The target was a SiaC family regulatory phosphoprotein domain-containing protein from Bacteroidota.

Target sequence: MGYLKIDATEDSPEVLLDADLSIFQIMGNSTPEDVNQVYKPIIDWLETDGSHLDHCQCKLFFRYLSSSSHHMVFNMLRKLNSMHNRGRKLTIEWAYENIDDDMLRLGLDFSSILEIPFEFSPRN

Starting nanobody, numbered sequentially rather than by an antibody scheme: QVQLVESGGGLVRTGGSLRLSCAASGSIPLSLSAKWYRQAPGLQREWIATILIILPRQYASSVEGRFTGSRENEETVYLYLNNLEPEDTAVYYCEVYDYKTGENYWGQGTQVTVSS

This is the structural model for those sequences.
């Protein structure tokens, strides 16, 4: 089954993944005490039930990211990047609040070290 | 027009140090990620460092531990070259990508020459 849904909490994002429908969406805050609890299920999904994900604009909209979340977000992006480099048609939409210069800069940093295409999408 | 200007190159003895700078002239600040490359005579341009804004700096294995990047402000990036060897002799370039226009900007380069 290529479907995974996790509801948002105050300190963890909403996750909606469906490889059959080409849906990869993560939205909200990421300030958890244990970043593995948030991101390991997503990375495991990409390696198992979601490994056939293709033709997908992967949408990421973080309102807040702790520094420990940066590392796990990067690991998740590296997995998507690897799939892209092996022929999958994947892209990243990095959405950010218009006034959040640091979130934009973080997305730019990720984009500069990965090959997968990024589209930057300001939000009001 | 935005221009990148590298400076700080020169002639230095083996074991010496230099500080290279990359400065933007014009309206695009170097608050974006900057990359450093070098090109020795007869060789292809080699990536050596990426000076990220939020994330830790990235270095090629050939220079890791000897070269250090830093950011002075939104318009100037430095590359400190320490423990220089003759093999480090090259023209050093910086590159900045402007995500709004999709354009890459390069400087004209600064020559580093390391003598024994």
């Amino acid at each position: 089954m290529g479907y995974l849904k996790i509801d948002a909490t105050e300190d963890s994002p909403e996750v909606l993944l469906d490889a059959d429908l080409s849906i990869f969406q993560i939205m909200g805050n990421s300030t958890p005490e244990d970043v593995n609890q948030v991101y390991k299920p997503i990375i495991d999904w990409l390696e198992t039930d979601g490994s056939h994900l293709d033709h997908c604009q992967c949408k990421l909209f973080f309102r807040y990211l702790s520094s420990s979340s940066h590392h796990m977000v990067f690991n998740m992006l590296r997995k998507l990047n690897s799939m892209h480099n092996r022929g999958r048609k994947l892209t990243i939409e990095w959405a950010y609040e218009n006034i959040d210069d640091d979130m934009l800069r973080l997305g730019l940093d990720f984009s500069s070290i990965l090959e997968i295409p990024f589209e930057f999408s300001p939000r009001n | 027009q935005v221009q990148l200007v590298e400076s700080g190159g020169g002639l230095v003895r083996t074991g010496g140090s230099l500080r290279l700078s990359c400065a933007a002239s014009g309206s695009i600040p170097l608050s974006l990620s900057a990359k450093w490359y070098r090109q020795a005579p007869g060789l292809q341009r080699e990536w050596i460092a990426t000076i990220l804004i939020i994330l830790p700096r990235q270095y090629a294995s050939s220079v890791e531990g000897r070269f250090t990047g830093s950011r002075e402000n939104e318009e100037t990036v430095y590359l400190y070259l320490n423990n220089l060897e003759p093999e480090d002799t090259a023209v050093y370039y910086c590159e900045v990508y402007d995500y709004k226009t999709g354009e890459n900007y390069w400087g004209q380069g600064t020559q580093v020459t390391v003598s024994s």

However plausible, the structures and binding effects described here were computed, not measured.

In the first round, the sequence containing S33P was predicted to bind the target more tightly. Ser33, in the binder's CDR1 loop, had hydrogen-bonded to target Asp109. Proline gave up that bond and rested against Leu108 and Ser112 on the same target helix. In CDR2, binder Ile53 gained contact with target Leu108 and Asp109, and binder Ile54 with target Asp102. The compact, nonpolar ring may have helped both loops settle against the helix. S33P was carried forward.

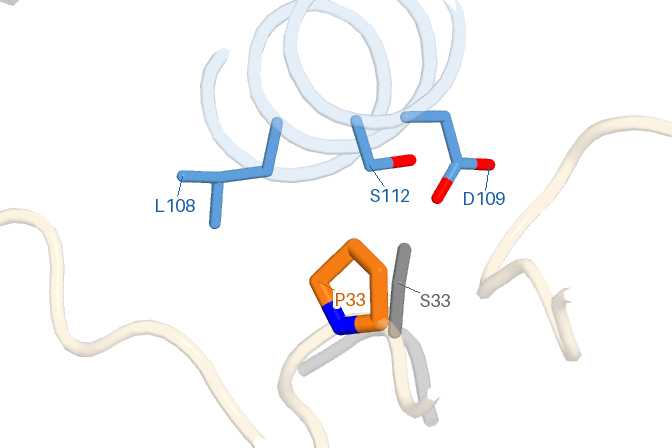
S33P, with the old side chain in gray, the new one in orange, and target Leu108, Asp109 and Ser112 in blue. Here and below, any dashes link polar atoms that lie close in one sampled model; the text goes by what most predictions agree on, which may be fewer bonds.

Round two combined I54R, L55P and Y99M, which made predicted binding far inferior to that of the best design so far. In CDR2, Ile54 had touched target Asp102, Arg105 and Leu106, Leu55 had touched target Leu106, Asp109 and Phe110, and both backbones had hydrogen-bonded to Asp109. Tyr99 in CDR3 had covered target Leu104, Leu108 and Phe120. The variant could not be placed reliably on the target. Proline lacks a backbone NH and might have disrupted the bonding to Asp109, but no single mutation could be blamed.

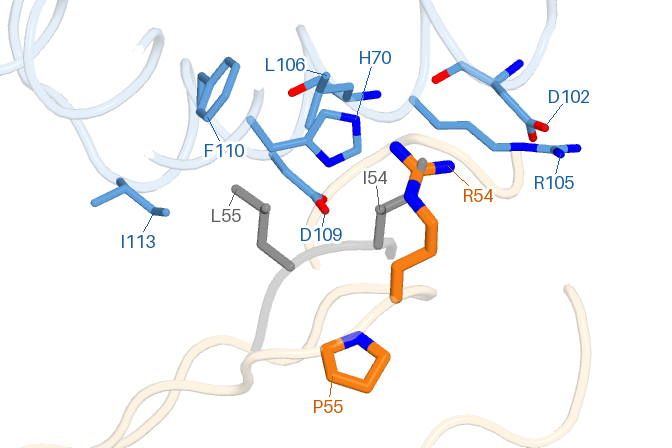
I54R and L55P laid onto the earlier design's pose, with target His70, Asp102, Arg105, Leu106, Asp109, Phe110 and Ile113.

With P33K and L52A in place in round three, the modelled binder engaged the target far worse. Binder Pro33 had lain against target Leu108 and Ser112, and Leu52 in CDR2 against target Asp109 and Ile113. No trustworthy arrangement emerged for the variant. Putting a long, charged lysine beside a target leucine while shortening a nonpolar side chain plausibly spoiled the fit.

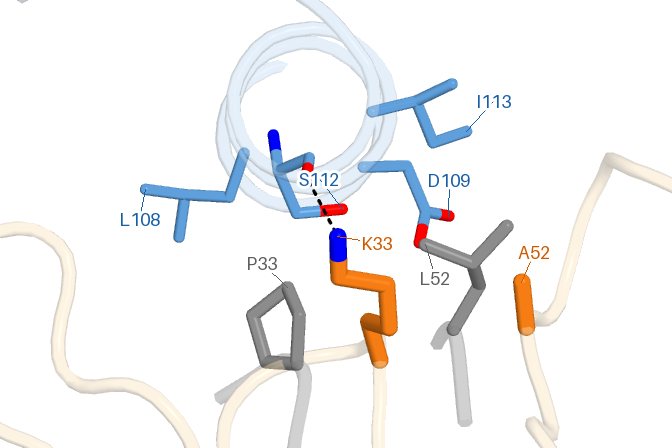
P33K and L52A, with target Leu108, Asp109, Ser112 and Ile113.

Mutated by I53L, L55W and Y99N in round four, the binder was expected to bind less strongly. Its Leu53 kept isoleucine's contacts, and Trp55 kept leucine's while also reaching target His70, His71, Phe74 and Ile113. Binder Asn99, however, retained only target Phe120, losing Leu104 and Leu108. Elsewhere, binder Leu32 picked up target Leu108, and binder Ile54 lost target Asp102. Losing an aromatic ring from a hydrophobic patch may have outweighed the gains, or tryptophan may have fitted awkwardly despite its wider reach.

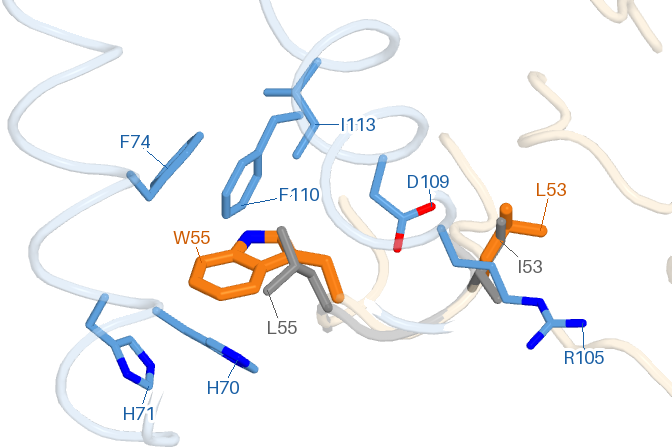
L55W and I53L, with target His70, His71, Phe74, Arg105, Asp109, Phe110 and Ile113.

In round five, the sequence containing I28E bound with about the same computed tightness. Neither isoleucine nor glutamate at this CDR1 position made lasting contact with the target, which probably explained why so large a chemical change mattered so little. The mutation was not adopted in this round.

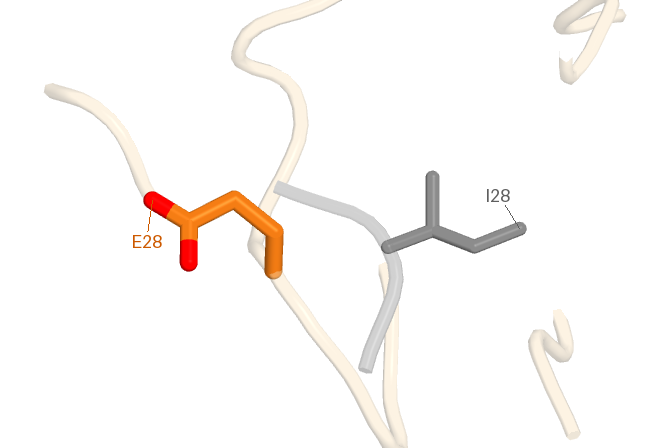
I28E, with no target residue near enough to be drawn.

Round six tried L52F, which left the binder inferior in predicted binding to the best design so far. Phenylalanine met target Asp109 and Ile113 just as leucine had, so the contacts did not explain the decline. The bulkier, flat ring may have matched that surface less well than a branched chain.

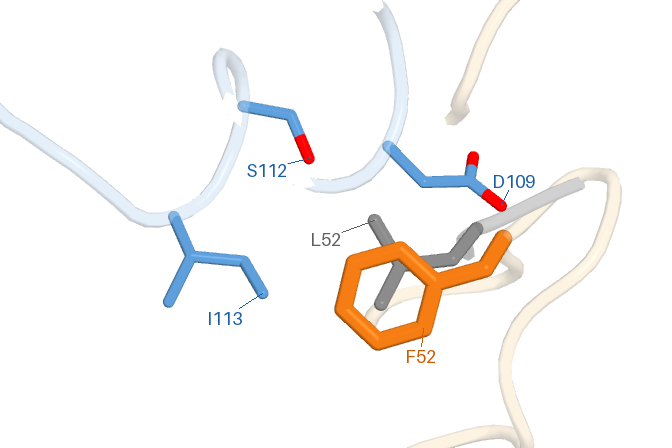
L52F, with target Asp109, Ser112 and Ile113.

With T50L in place in round seven, the target was predicted to be engaged about as well as before. Thr50 in CDR2 had only grazed target Ser112, whereas leucine sat against both Ser112 and Ile113. The added contact brought no evident benefit, showing that touching more of the target need not improve a design. Threonine stayed.

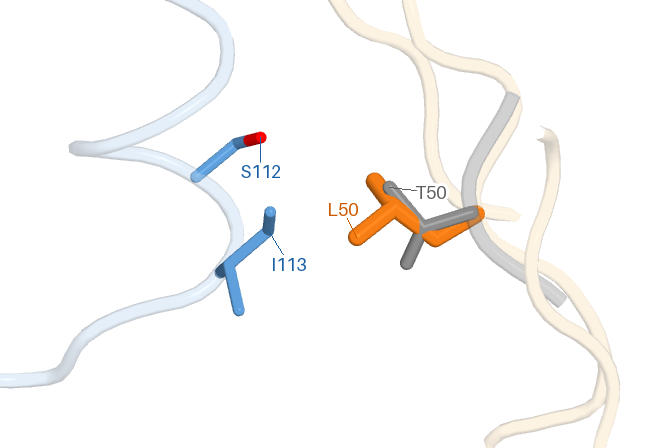
T50L, with target Ser112 and Ile113.

When round eight paired I28E with S31D, the binder was expected to bind more strongly. Its Glu28 again had no stable partner on the target. Ser31, also in CDR1, had lacked one too, but Asp31 lay against target Arg105 and formed a salt bridge with it. Because I28E alone had made little difference to the same design, the gain most likely came from S31D. Both mutations were carried forward.

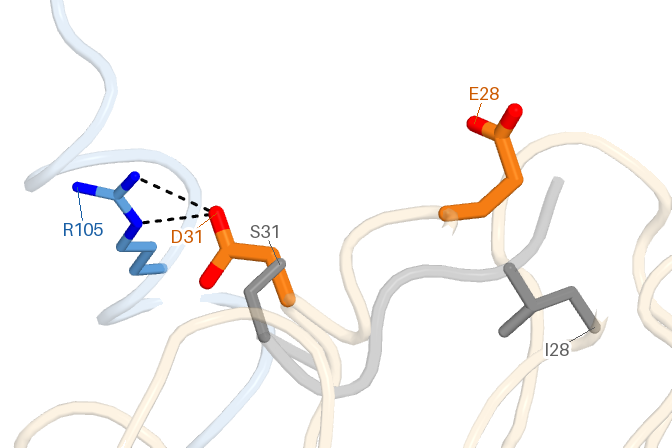
S31D and I28E, with target Arg105.

In round nine, the sequence containing P33G, L55I and Y99D was modelled as binding far more loosely. Its position on the target was uncertain, so the new contacts were unknown. Glycine removed the ring that had met target Leu108 and Ser112, isoleucine changed the branching beside target Leu106 and Phe110, and aspartate put a charge where tyrosine had covered a hydrophobic patch. Any of these could have contributed.

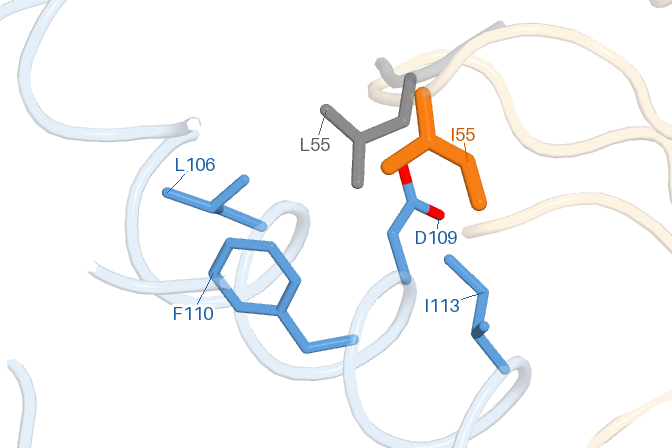
L55I laid onto the earlier design's pose, with target Leu106, Asp109, Phe110 and Ile113.

Round ten introduced D31N, which left predicted binding on par with the best design so far. The neutral asparagine lost the salt bridge and only brushed target Arg105 and Leu108. This cautioned against attributing the gain in round eight to charge alone: a similarly shaped amide served about as well, for reasons the contacts did not reveal. The binder kept Asp31.

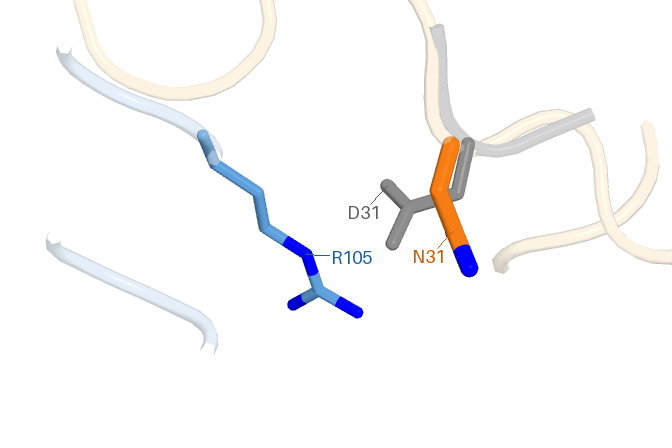
D31N, with target Arg105.

With A34V, I53F and R57N in place in round eleven, the target was engaged better in the predictions. Binder positions 34 in CDR1 and 57 in CDR2 had no persistent target contact before or after. Binder Phe53 kept the contact with target Arg105 and the backbone hydrogen bond to Asp109, but lost isoleucine's packing against Leu108 and Asp109. Binder Asp31 retained only its salt bridge to Arg105. These contacts did not account for the improvement. An aromatic ring can pair favorably with arginine, and the other mutations might have shaped the loops, but none was tested alone. All three were carried forward.

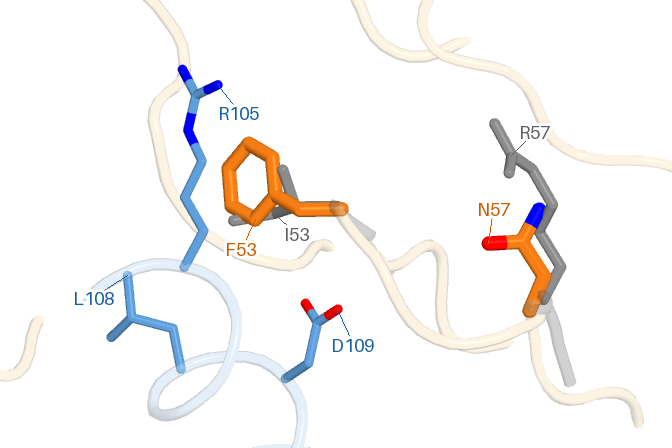
I53F and R57N, with target Arg105, Leu108 and Asp109.

Given F53G and Y99V in round twelve, the binder was expected to bind much less strongly. Its Gly53 preserved the backbone hydrogen bond to target Asp109 but had no side chain to lay against Arg105. Binder Val99 still touched target Leu108 and Phe120, which were tyrosine's partners by this stage, though it offered less surface. Lost aromatic surface and a more flexible CDR2 were both plausible causes.

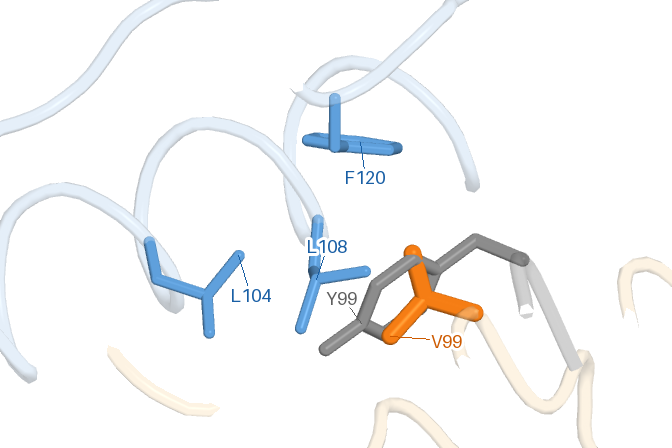
Y99V, with target Leu104, Leu108 and Phe120.

In round thirteen, the sequence containing L52P and F53G was predicted to bind far more loosely. Binder Pro52 kept target Asp109 but lost Ile113, and Gly53 again kept only its backbone bond. The effects spread: binder Lys35 lost its hydrogen bond to the backbone of target Ser112, while binder Ile54 and Leu55 lost target Arg105 and Leu106, respectively. Binder Thr50 gained contact with Ser112. Such scattered changes suggested that proline and glycine side by side had altered how the whole loop sat.

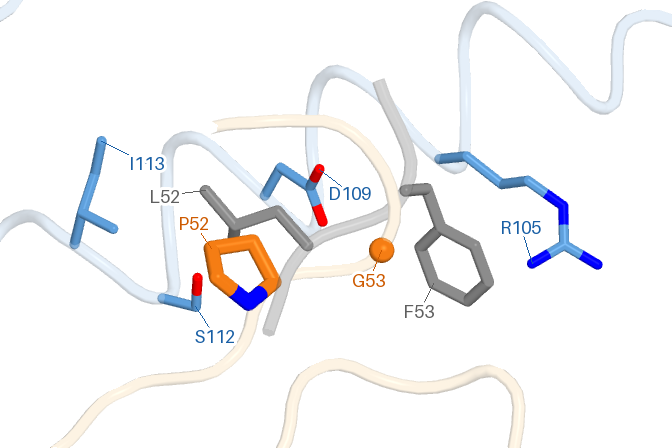
L52P and F53G, with target Arg105, Asp109, Ser112 and Ile113.

Round fourteen tested L55G, which made computed binding inferior to that of the best design so far. Glycine maintained the backbone hydrogen bond to target Asp109, but leucine's packing against Leu106, Asp109 and Phe110 disappeared. As a lone mutation, it indicated that the leucine side chain mattered in its own right, probably by covering nonpolar target surface and perhaps by steadying the loop.

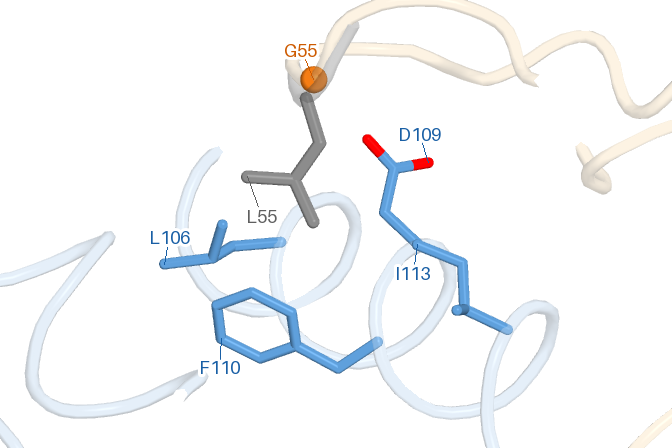
L55G, with target Leu106, Asp109, Phe110 and Ile113.

With P33Y and I54K in place in round fifteen, the modelled binder engaged the target much worse. Its Tyr33 touched target Ser112 but no longer Leu108, which binder Phe53 now reached. Binder Lys54 formed a salt bridge with target Asp102 and kept the contacts with Arg105 and Leu106, along with the backbone bond to Asp109. Tyrosine may have been too large for proline's place, or lysine's charge costly to draw out of water. Either way, the new salt bridge did not rescue the pair.

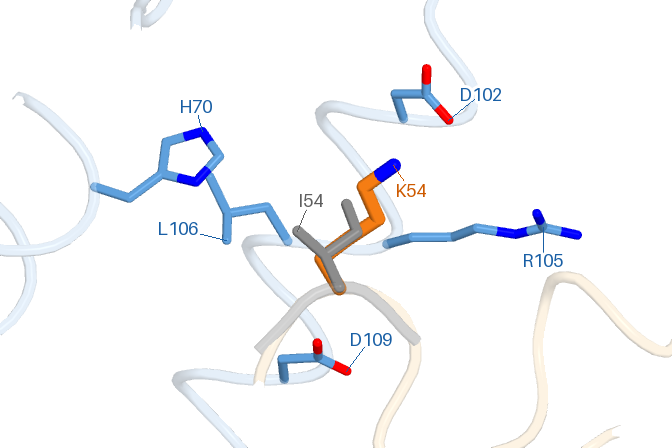
I54K, with target His70, Asp102, Arg105, Leu106 and Asp109.

Mutated by D31S, L52R and L55E in round sixteen, the binder was expected to bind far less strongly. No dependable model of the complex resulted. Serine removed the charge that had paired with target Arg105, and both leucines gave way to charged residues beside target Leu106, Phe110 and Ile113. Binder Glu55 might also have been repelled by target Asp109, although the separate effects could not be untangled.

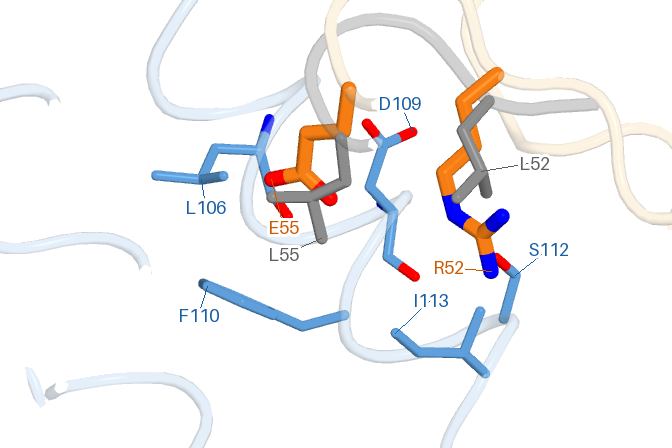
L55E and L52R laid onto the earlier design's pose, with target Leu106, Asp109, Phe110, Ser112 and Ile113.

In round seventeen, the sequence containing L52A was predicted to bind more loosely. Alanine still touched target Asp109 but fell short of Ile113. Since the larger phenylalanine had also fared worse despite reaching Ile113, binder position 52 appeared to need leucine's size and shape as well as its nonpolar character. Leucine was retained.

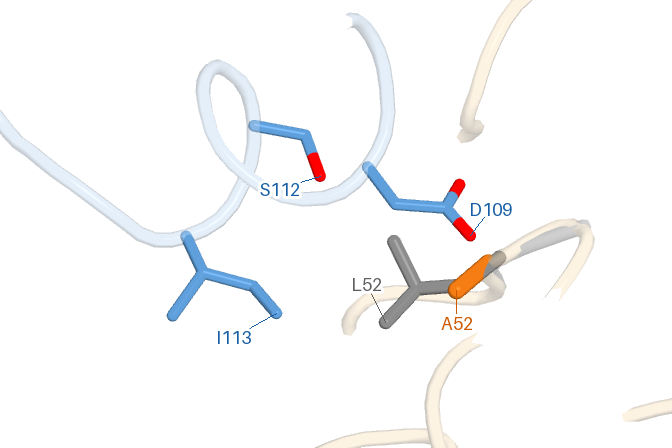
L52A, with target Asp109, Ser112 and Ile113.

The best design overall came from round eleven and carried I28E, S31D, S33P, A34V, I53F and R57N. It was predicted to bind far better than the starting nanobody, and its interface was modelled with confidence.

Final sequence: QVQLVESGGGLVRTGGSLRLSCAASGSEPLDLPVKWYRQAPGLQREWIATILFILPNQYASSVEGRFTGSRENEETVYLYLNNLEPEDTAVYYCEVYDYKTGENYWGQGTQVTVSS

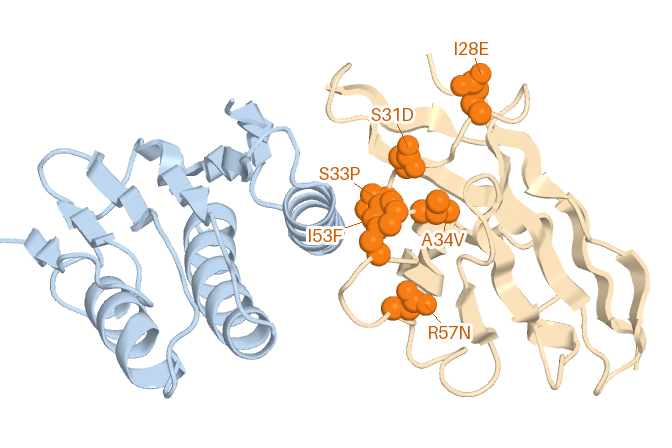
The whole final complex, with the target in pale blue, the binder in pale orange, and side chains that differ from the start as orange spheres.

Overall, the predictions favored a binder that laid CDR2 along the target helix running through Asp102 to Ile113, with the backbones of binder residues 53 to 55 hydrogen-bonded to target Asp109. Those bonds survived in several poorer variants, so the surrounding nonpolar side chains evidently mattered too. The favored set was leucine at 52 against target Ile113, phenylalanine at 53 against target Arg105, isoleucine at 54 against target Asp102, Arg105 and Leu106, and leucine at 55 against target Leu106 and Phe110. Single mutations supported the two leucines, whereas positions 53 and 54 changed only in combinations.

Outside CDR2, the predictions favored a compact proline at binder position 33 against target Leu108 and Ser112, and aspartate or asparagine at 31 near target Arg105. The best design also kept Tyr99 over target Leu108 and Phe120, and Lys35 bonded to the backbone of target Ser112, though the tyrosine was never mutated alone and the lysine never at all. The predictions argued against enlarging or trimming binder Leu52, stripping the side chain from Leu55, and combinations that put glycine, proline or charge into positions 52 to 55 or replaced Pro33 or Tyr99.